Researcher: The target is an ASCH domain-containing protein from Rhodococcus: MVRSRHLVDNANMTTGAPAQTVHFDQKHYTAVVSGAKVSTVRWREDIHEGPAIFIFDNHPTARPLTGQVTAVETYDLAHLSPLAARQPPGTDMTNFARQLRVNYYPEMPEDAVVQVVVIATGHHGDSSLPTT

The starting antibody Fv is: VH: EVQLVQSGAEVKKPGASVKVSCKASGYTFTDHAMHWVRQAPGQGLEWIGYIIPIRGGTTYARKFQGRVTMTADTSTSTVYMELSSLRSEDTAVYYCARALGNSSLALDYWGQGTLVTVSS VL: DVQVTQSPSSLSASVGDRVTITCRSSQSVSTLGGLNLLSWYLHKPGKAPQLLIYEASNRASGVPDRFSGSGSGTDFTLTISSLQPEDFATYYCQQSWFLPYTFGQGTKVEIK

Predicted structure:
């Protein structure tokens, strides 16, 4: 069983609502800024298509970036393919799921429903870094 | 309704540690960042840091780096802040505060505060 | 650290007065997309702080419409159009673009 991506009619969703934030481990800063990292797999996070502020937790110098969530796709983790997760063909998805659990979600069950969150940075690493 | 209930007042000696709890109810605990803010007597508000409960990711103000640890227990919807190597200037009311919506930036609900007194 | 300075530090006012508090950040707290990451809080002794304004101009849920926020970049204003008895408190702005997220020193609004 595979759930399709989460389709959102959000033309007016952000009116009067706070800007959403998407948090990353500091190690992902360079890849997100450069555009090399275009997706992230999440469990039980309230992320929707639209504008976002990307925040790199505990990064010593990184500032938040502005960008977009361009898709939110829902999958059963047990059936998440490399293609759906935006991973290289042949990626060991059992190990991928284990690393996701160990690194970020120690309480995530094996039958979790996860989101593949597709991101874009609108201005490619925000020219304000580094600031003086 | 959203509620953040903090643990009771603490009296500590210099050099000790304190661990303050903040139990959340009335919302999906893992959808919101939790911040800690303090106010020393006669002073303004001072931001300490935040934790992202679902992922455990933390960010601390540089001033507290190395002395503060925030943890979250999603099974009890509780956040903890531990501050070590206490000094008299750490005497303050400590607040937990929830981030607004799916944003981690503005703080819409606050706990009642926990007075921590550091004295010999 | 980004410094945030409020003016005035205190003021005396009567019920019905219009009150204006300013907040100045040492660096712009605007994103490239035009969001202003500046919030306003009300704090009374013995009570938890209360969010009034987020993103410079948006009223938080349940906040009366006599409270309004404006400004961009480095200069921000909280306005109370007609002061009520429950509005005597200390007001804080906070920037949340640069770590650490810094508060202003506070503005105490007192009964005249």
């Amino acid at each position: 069983m595979v759930r399709s991506r989460h389709l959102v009619d959000n033309a007016n969703m952000t009116t009067g609502a706070p800007a959403q934030t998407v948090h990353f481990d500091q190690k992902h800063y360079t890849a997100v800024v450069s555009g090399a990292k275009v997706s992230t797999v999440r469990w039980r996070e309230d992320i929707h298509e639209g504008p976002a502020i990307f925040i790199f937790d505990n990064h010593p110098t990184a500032r938040p970036l502005t960008g977009q969530v361009t898709a939110v796709e829902t999958y059963d983790l047990a059936h998440l393919s490399p293609l759906a997760a935006r991973q290289p063909p042949g990626t060991d998805m059992t190990n991928f799921a284990r690393q996701l659990r160990v690194n970020y979600y120690p309480e995530m069950p094996e039958d979790a429903v996860v989101q593949v969150v597709v991101i874009a940075t609108g201005h490619h690493g925000d020219s304000s870094l580094p600031t003086t | 309704e959203v509620q953040l209930v903090q643990s009771g007042a603490e009296v500590k000696k210099p050099g000790a540690s304190v661990k303050v709890s903040c139990k959340a109810s009335g919302y999906t605990f893992t959808d919101h960042a939790m911040h800690w803010v303090r106010q020393a007597p006669g002073q303004g508000l001072e931001w300490i840091g935040y934790i992202i409960p679902i992922r455990g990711g933390t960010t601390y103000a540089r001033k507290f780096q190395g002395r503060v640890t925030m943890t979250a227990d999603t099974s009890t919807s509780t956040v903890y802040m531990e501050l070590s190597s206490l000094r008299s200037e750490d005497t303050a009311v400590y607040y937990c505060a929830r981030a607004l919506g799916n944003s981690s930036l503005a703080l819409d609900y606050w706990g009642q505060g926990t007075l921590v007194t550091v004295s010999s | 650290d980004v410094q945030v300075t409020q003016s005035p530090s205190s003021l005396s006012a009567s019920v019905g007065d219009r009150v204006t508090i300013t907040c100045r950040s040492s660096q712009s707290v605007s994103t490239l997309g035009g969001l202003n990451l500046l919030s306003w809080y009300l704090h009374k002794p013995g009570k938890a702080p209360q969010l009034l304004i987020y993103e410079a101009s948006n009223r938080a849920s349940g906040v009366p419409d006599r409270f309004s926020g404006s400004g961009s970049g480095t200069d921000f204003t909280l306005t109370i159009s007609s002061l009520q008895p429950e509005d005597f408190a200390t007001y804080y702005c906070q920037q949340s673009w640069f770590l650490p997220y810094t508060f202003g020193q506070g503005t105490k609004v007192e009964i005249k």

Where do they meet?

Modeller: Every structure and binding outcome here is computed, not measured. Numbering runs sequentially along each chain. Heavy CDR-H3 lies along target Pro18 to His23, while CDR-H2 reaches target His23, Glu45, Asp57 and Tyr105. The light chain touches target Pro18, Ile53, Pro64 and Thr66.

Researcher: Does heavy Asn102 to Ser strengthen or weaken the complex?

Modeller: It weakens the predicted complex greatly. In CDR-H3, Asn102 rests against target Gln20 and hydrogen-bonds to target Thr21 and the Asp46 backbone. The serine variant has no reliable placement, perhaps because serine is too short to bridge them.

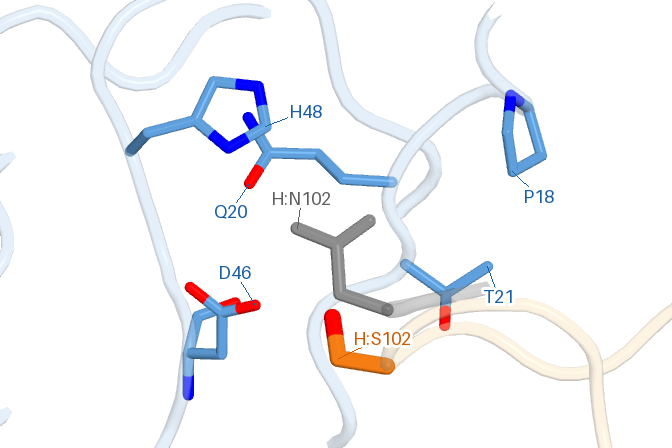
Heavy Asn102 to Ser is overlaid on the earlier pose, old side chain gray and new orange, with target Gln20, Thr21 and Asp46 in blue. Here and below, any dashes link polar atoms that lie close in one sampled model; the text follows the consensus of the predictions, so the two can differ.

Researcher: Does heavy Asn102 to Trp give the target a stronger partner?

Modeller: No, a much weaker one is predicted, with no dependable pose. The bulky indole probably cannot reproduce the amide's hydrogen bonding, so extra reach is no substitute.

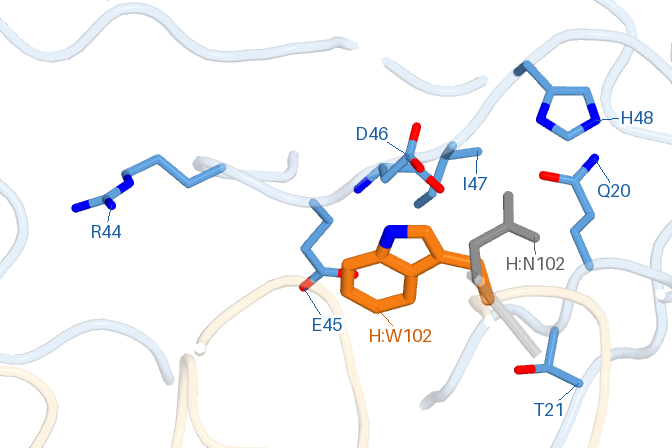
Heavy Asn102 to Trp is overlaid on the earlier pose near target Gln20, Thr21 and Asp46.

Researcher: Should heavy Arg55 to Leu keep, gain or lose binding?

Modeller: It is expected to lose a great deal. In CDR-H2, Arg55 sits near the like-charged target Arg42, but forms a salt bridge with target Glu45, leans on target Tyr104 and Tyr105, and hydrogen-bonds to the latter. Leucine offers neither charge nor side-chain hydrogen bonds, and the pose becomes uncertain.

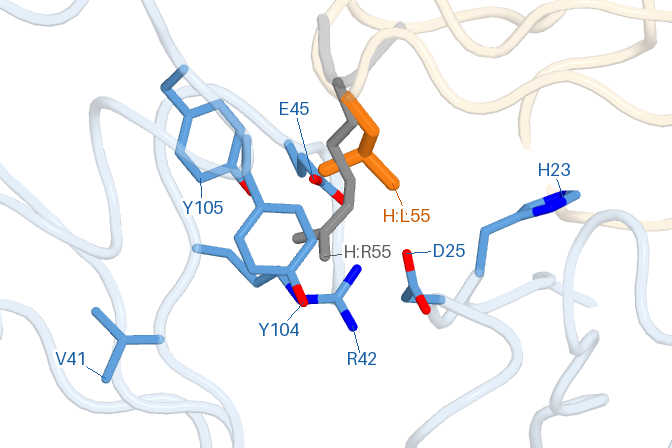
Heavy Arg55 to Leu is overlaid on the earlier pose near target Glu45, Tyr104 and Tyr105.

Researcher: Does heavy Leu100 to Ile strengthen or weaken the complex?

Modeller: It strengthens the modelled complex, and this variant becomes the current lead. Both side chains sit against target Pro18 from CDR-H3, so the contacts don't explain the gain. Isoleucine's branching near the backbone may steady the loop.

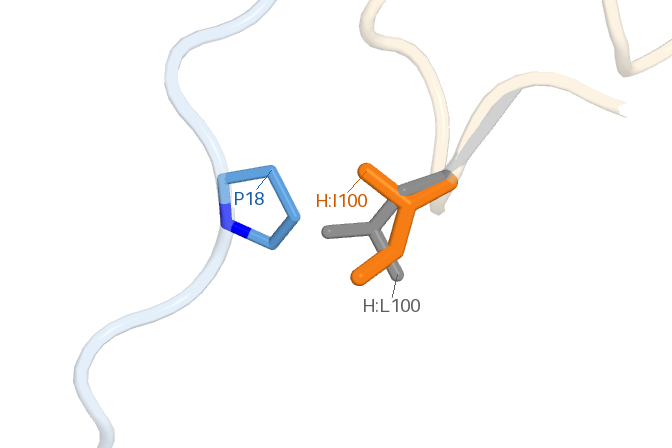
Heavy Leu100 to Ile is shown with target Pro18.

Researcher: Building on Ile100, does light Leu32 to Lys make a stronger partner?

Modeller: No, a far weaker one is predicted. Leu32, in CDR-L1, touches target His123, whereas the lysine variant cannot be placed confidently. A flexible, positively charged side chain may suit this spot poorly.

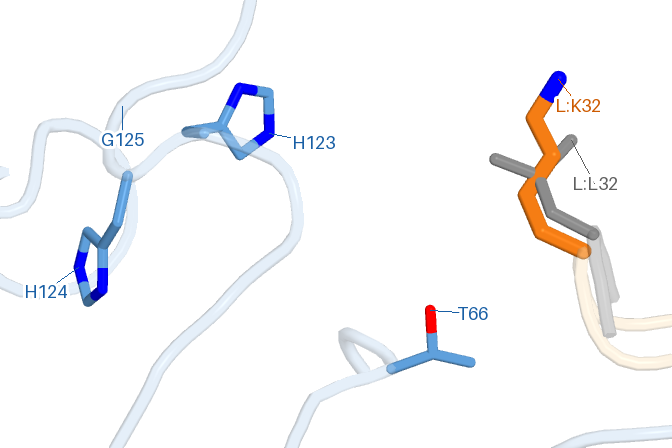
Light Leu32 to Lys is shown with target Thr66 and His123.

Researcher: Would heavy Ile100 to Arg keep, gain or lose binding?

Modeller: A large loss is expected. Isoleucine covers target Pro18, while arginine yields no trustworthy pose. Proline's nonpolar ring probably favors a compact hydrocarbon over a long, charged neighbor.

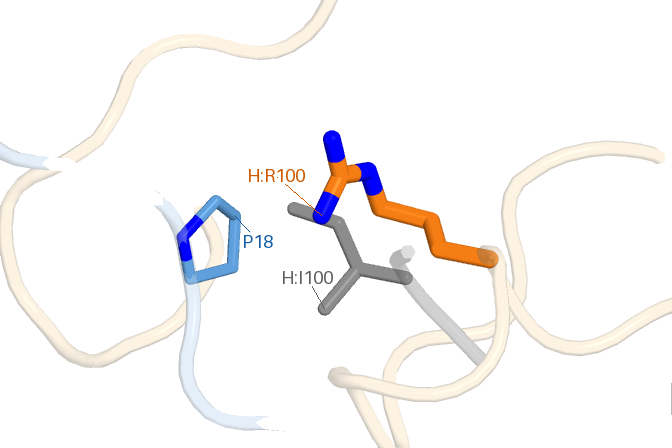
Heavy Ile100 to Arg is shown with target Pro18.

Researcher: Does heavy Ser103 to Met strengthen or weaken the complex?

Modeller: It weakens the computed complex sharply. This CDR-H3 serine hydrogen-bonds to the backbone of target Ala19. Methionine removes the hydroxyl and needs more room, either of which could explain why no clear pose emerges.

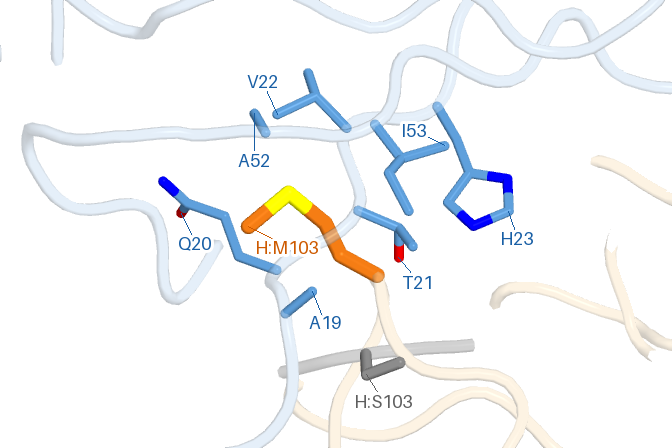
Heavy Ser103 to Met is overlaid on the earlier pose near target Ala19 and Thr21.

Researcher: Does heavy Ser103 to Val give a stronger partner than the current lead?

Modeller: No, a much weaker one is predicted, again without a settled pose. Valine is smaller than methionine but also lacks a hydroxyl, which suggests the bond to target Ala19 matters, though crowding remains possible.

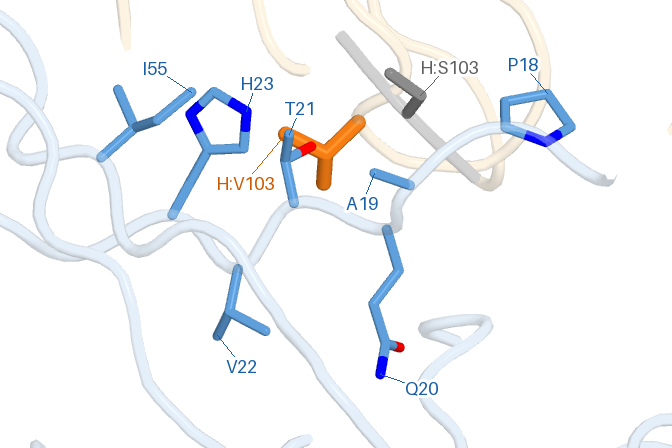
Heavy Ser103 to Val is overlaid on the earlier pose near target Pro18 and Ala19.

Researcher: Is heavy Arg55 to Asp expected to keep, gain or lose binding?

Modeller: It is predicted to lose heavily, and its placement is unreliable. Aspartate would put negative charge where arginine pairs with target Glu45, plausibly turning attraction into repulsion.

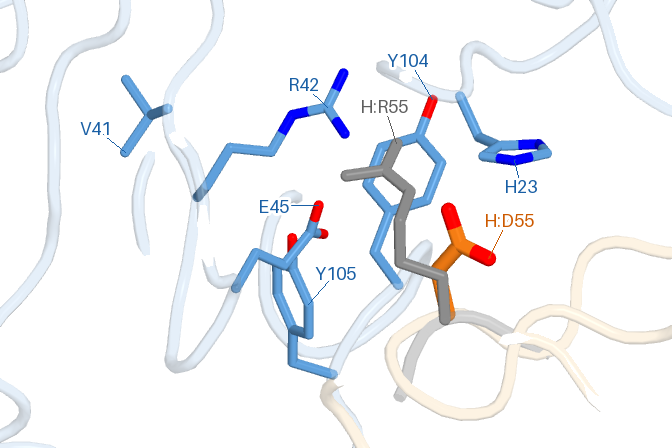
Heavy Arg55 to Asp is overlaid on the earlier pose near target Arg42 and Glu45.

Researcher: Does light Leu32 to Phe strengthen or weaken the complex?

Modeller: Neither, as modelled, so the current lead keeps leucine at this step. Phenylalanine gives up the contact with target His123 and finds no consistent replacement, suggesting that contact contributes little.

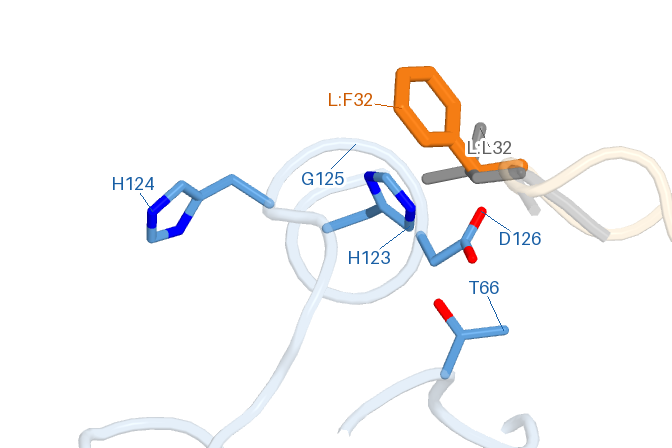
Light Leu32 to Phe is shown with target His123 and Asp126.

Researcher: Does heavy Arg55 to Tyr give the target a stronger partner?

Modeller: No, a far weaker one is predicted, with no convincing pose. Tyrosine can stack and hydrogen-bond, but cannot replace the salt bridge to target Glu45. Together with leucine and aspartate, it points to a need for arginine's charge and reach.

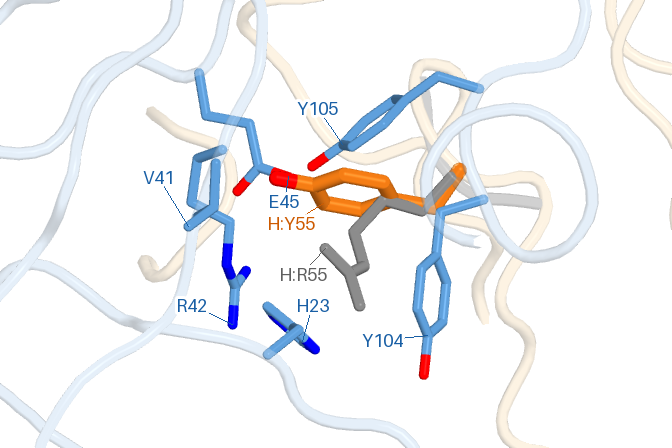
Heavy Arg55 to Tyr is overlaid on the earlier pose near target Glu45, Tyr104 and Tyr105.

Researcher: Should light Leu32 to Tyr keep, gain or lose binding?

Modeller: It is expected to gain, and the edit joins heavy Ile100 in the current lead. Where leucine touches target His123, tyrosine lies against target Asp126 and Ser128. Since phenylalanine brings no gain, the hydroxyl probably suits these polar neighbors, although no specific hydrogen bond is evident.

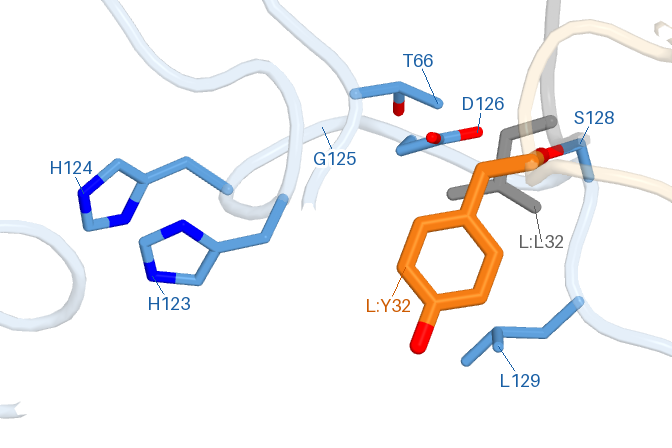
Light Leu32 to Tyr is shown with target His123, Asp126 and Ser128.

Researcher: Does heavy Tyr50 to Trp strengthen or weaken that complex?

Modeller: It weakens it in the prediction. Tyr50, in CDR-H2, rests on target His23 and hydrogen-bonds to both it and target Asp57. Tryptophan still touches His23 and bonds to Asp57, and it adds target Ile55, but the His23 hydrogen bond disappears.

Elsewhere, heavy Thr58 gains a backbone bond to target Asn58, while heavy Ser103, heavy Ser104 and light Tyr32 lose packing against target Pro18, His23 and Asp126, respectively. The larger ring may shift the whole interface.

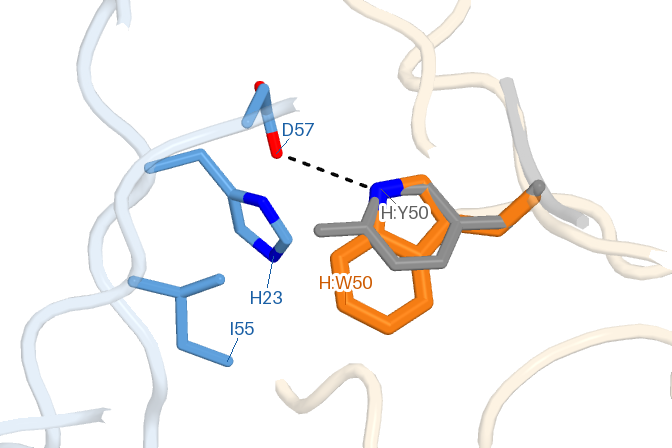
Heavy Tyr50 to Trp is shown with target His23, Ile55 and Asp57.

Researcher: Does heavy Tyr50 to Ile make a stronger partner?

Modeller: No, a weaker one is predicted. Isoleucine only grazes target His23 and makes neither hydrogen bond. Heavy Ser104 gains packing with target Thr21, as does light Tyr54 with target Gly16, but light Tyr32 again loses target Asp126. Both replacements suggest that tyrosine's paired hydrogen bonds matter.

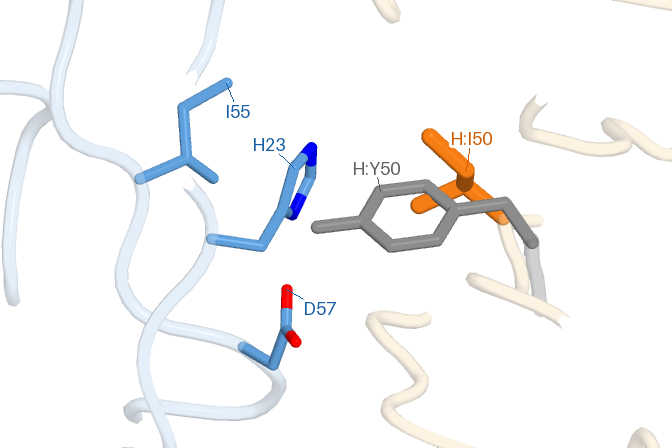
Heavy Tyr50 to Ile is shown with target His23, Ile55 and Asp57.

Researcher: Would heavy Ser104 to His keep, gain or lose binding?

Modeller: It is expected to lose much of it. This CDR-H3 serine hydrogen-bonds to target Thr21 and His23. With histidine the pose is unresolved, possibly because its ring crowds that close pairing.

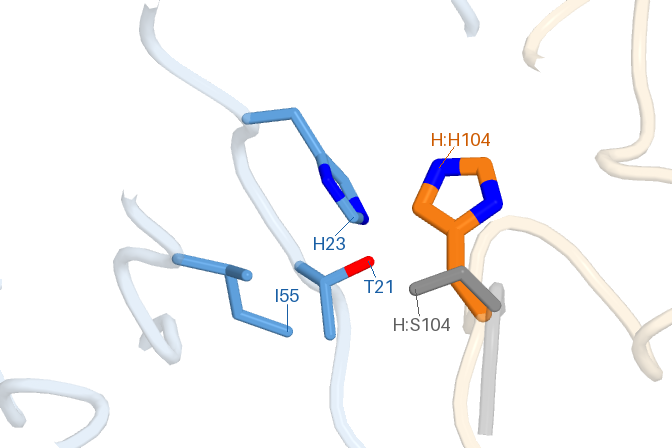
Heavy Ser104 to His is shown with target Thr21, His23 and Ile55.

Researcher: Which design is best overall?

Modeller: The one carrying heavy Leu100 to Ile and light Leu32 to Tyr. Its predicted binding is far better than the starting design's, with moderate confidence in the interface. Its sequence is: VH: EVQLVQSGAEVKKPGASVKVSCKASGYTFTDHAMHWVRQAPGQGLEWIGYIIPIRGGTTYARKFQGRVTMTADTSTSTVYMELSSLRSEDTAVYYCARAIGNSSLALDYWGQGTLVTVSS VL: DVQVTQSPSSLSASVGDRVTITCRSSQSVSTYGGLNLLSWYLHKPGKAPQLLIYEASNRASGVPDRFSGSGSGTDFTLTISSLQPEDFATYYCQQSWFLPYTFGQGTKVEIK

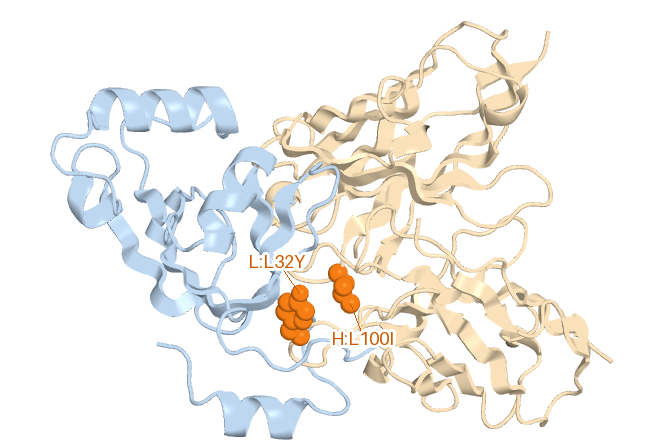
The whole final complex shows the target in pale blue and the binder in pale orange, with heavy Ile100 and light Tyr32 as orange spheres.

Researcher: What does this target want from a binder?

Modeller: The predictions favor small polar side chains in CDR-H3, with heavy Asn102, Ser103 and Ser104 bonding along target Ala19 to His23. In CDR-H2, they favor heavy Arg55 for target Glu45, and heavy Tyr50 to bridge target His23 and Asp57. Around that core, they prefer branched, nonpolar isoleucine at heavy 100 against target Pro18, and tyrosine's hydroxyl-bearing ring at light 32 beside target Asp126 and Ser128.

They argue against enlarging either serine, shortening or bulking up heavy Asn102, giving up heavy Arg55's positive charge or heavy Tyr50's hydroxyl, and placing long, positive side chains at heavy 100 or light 32.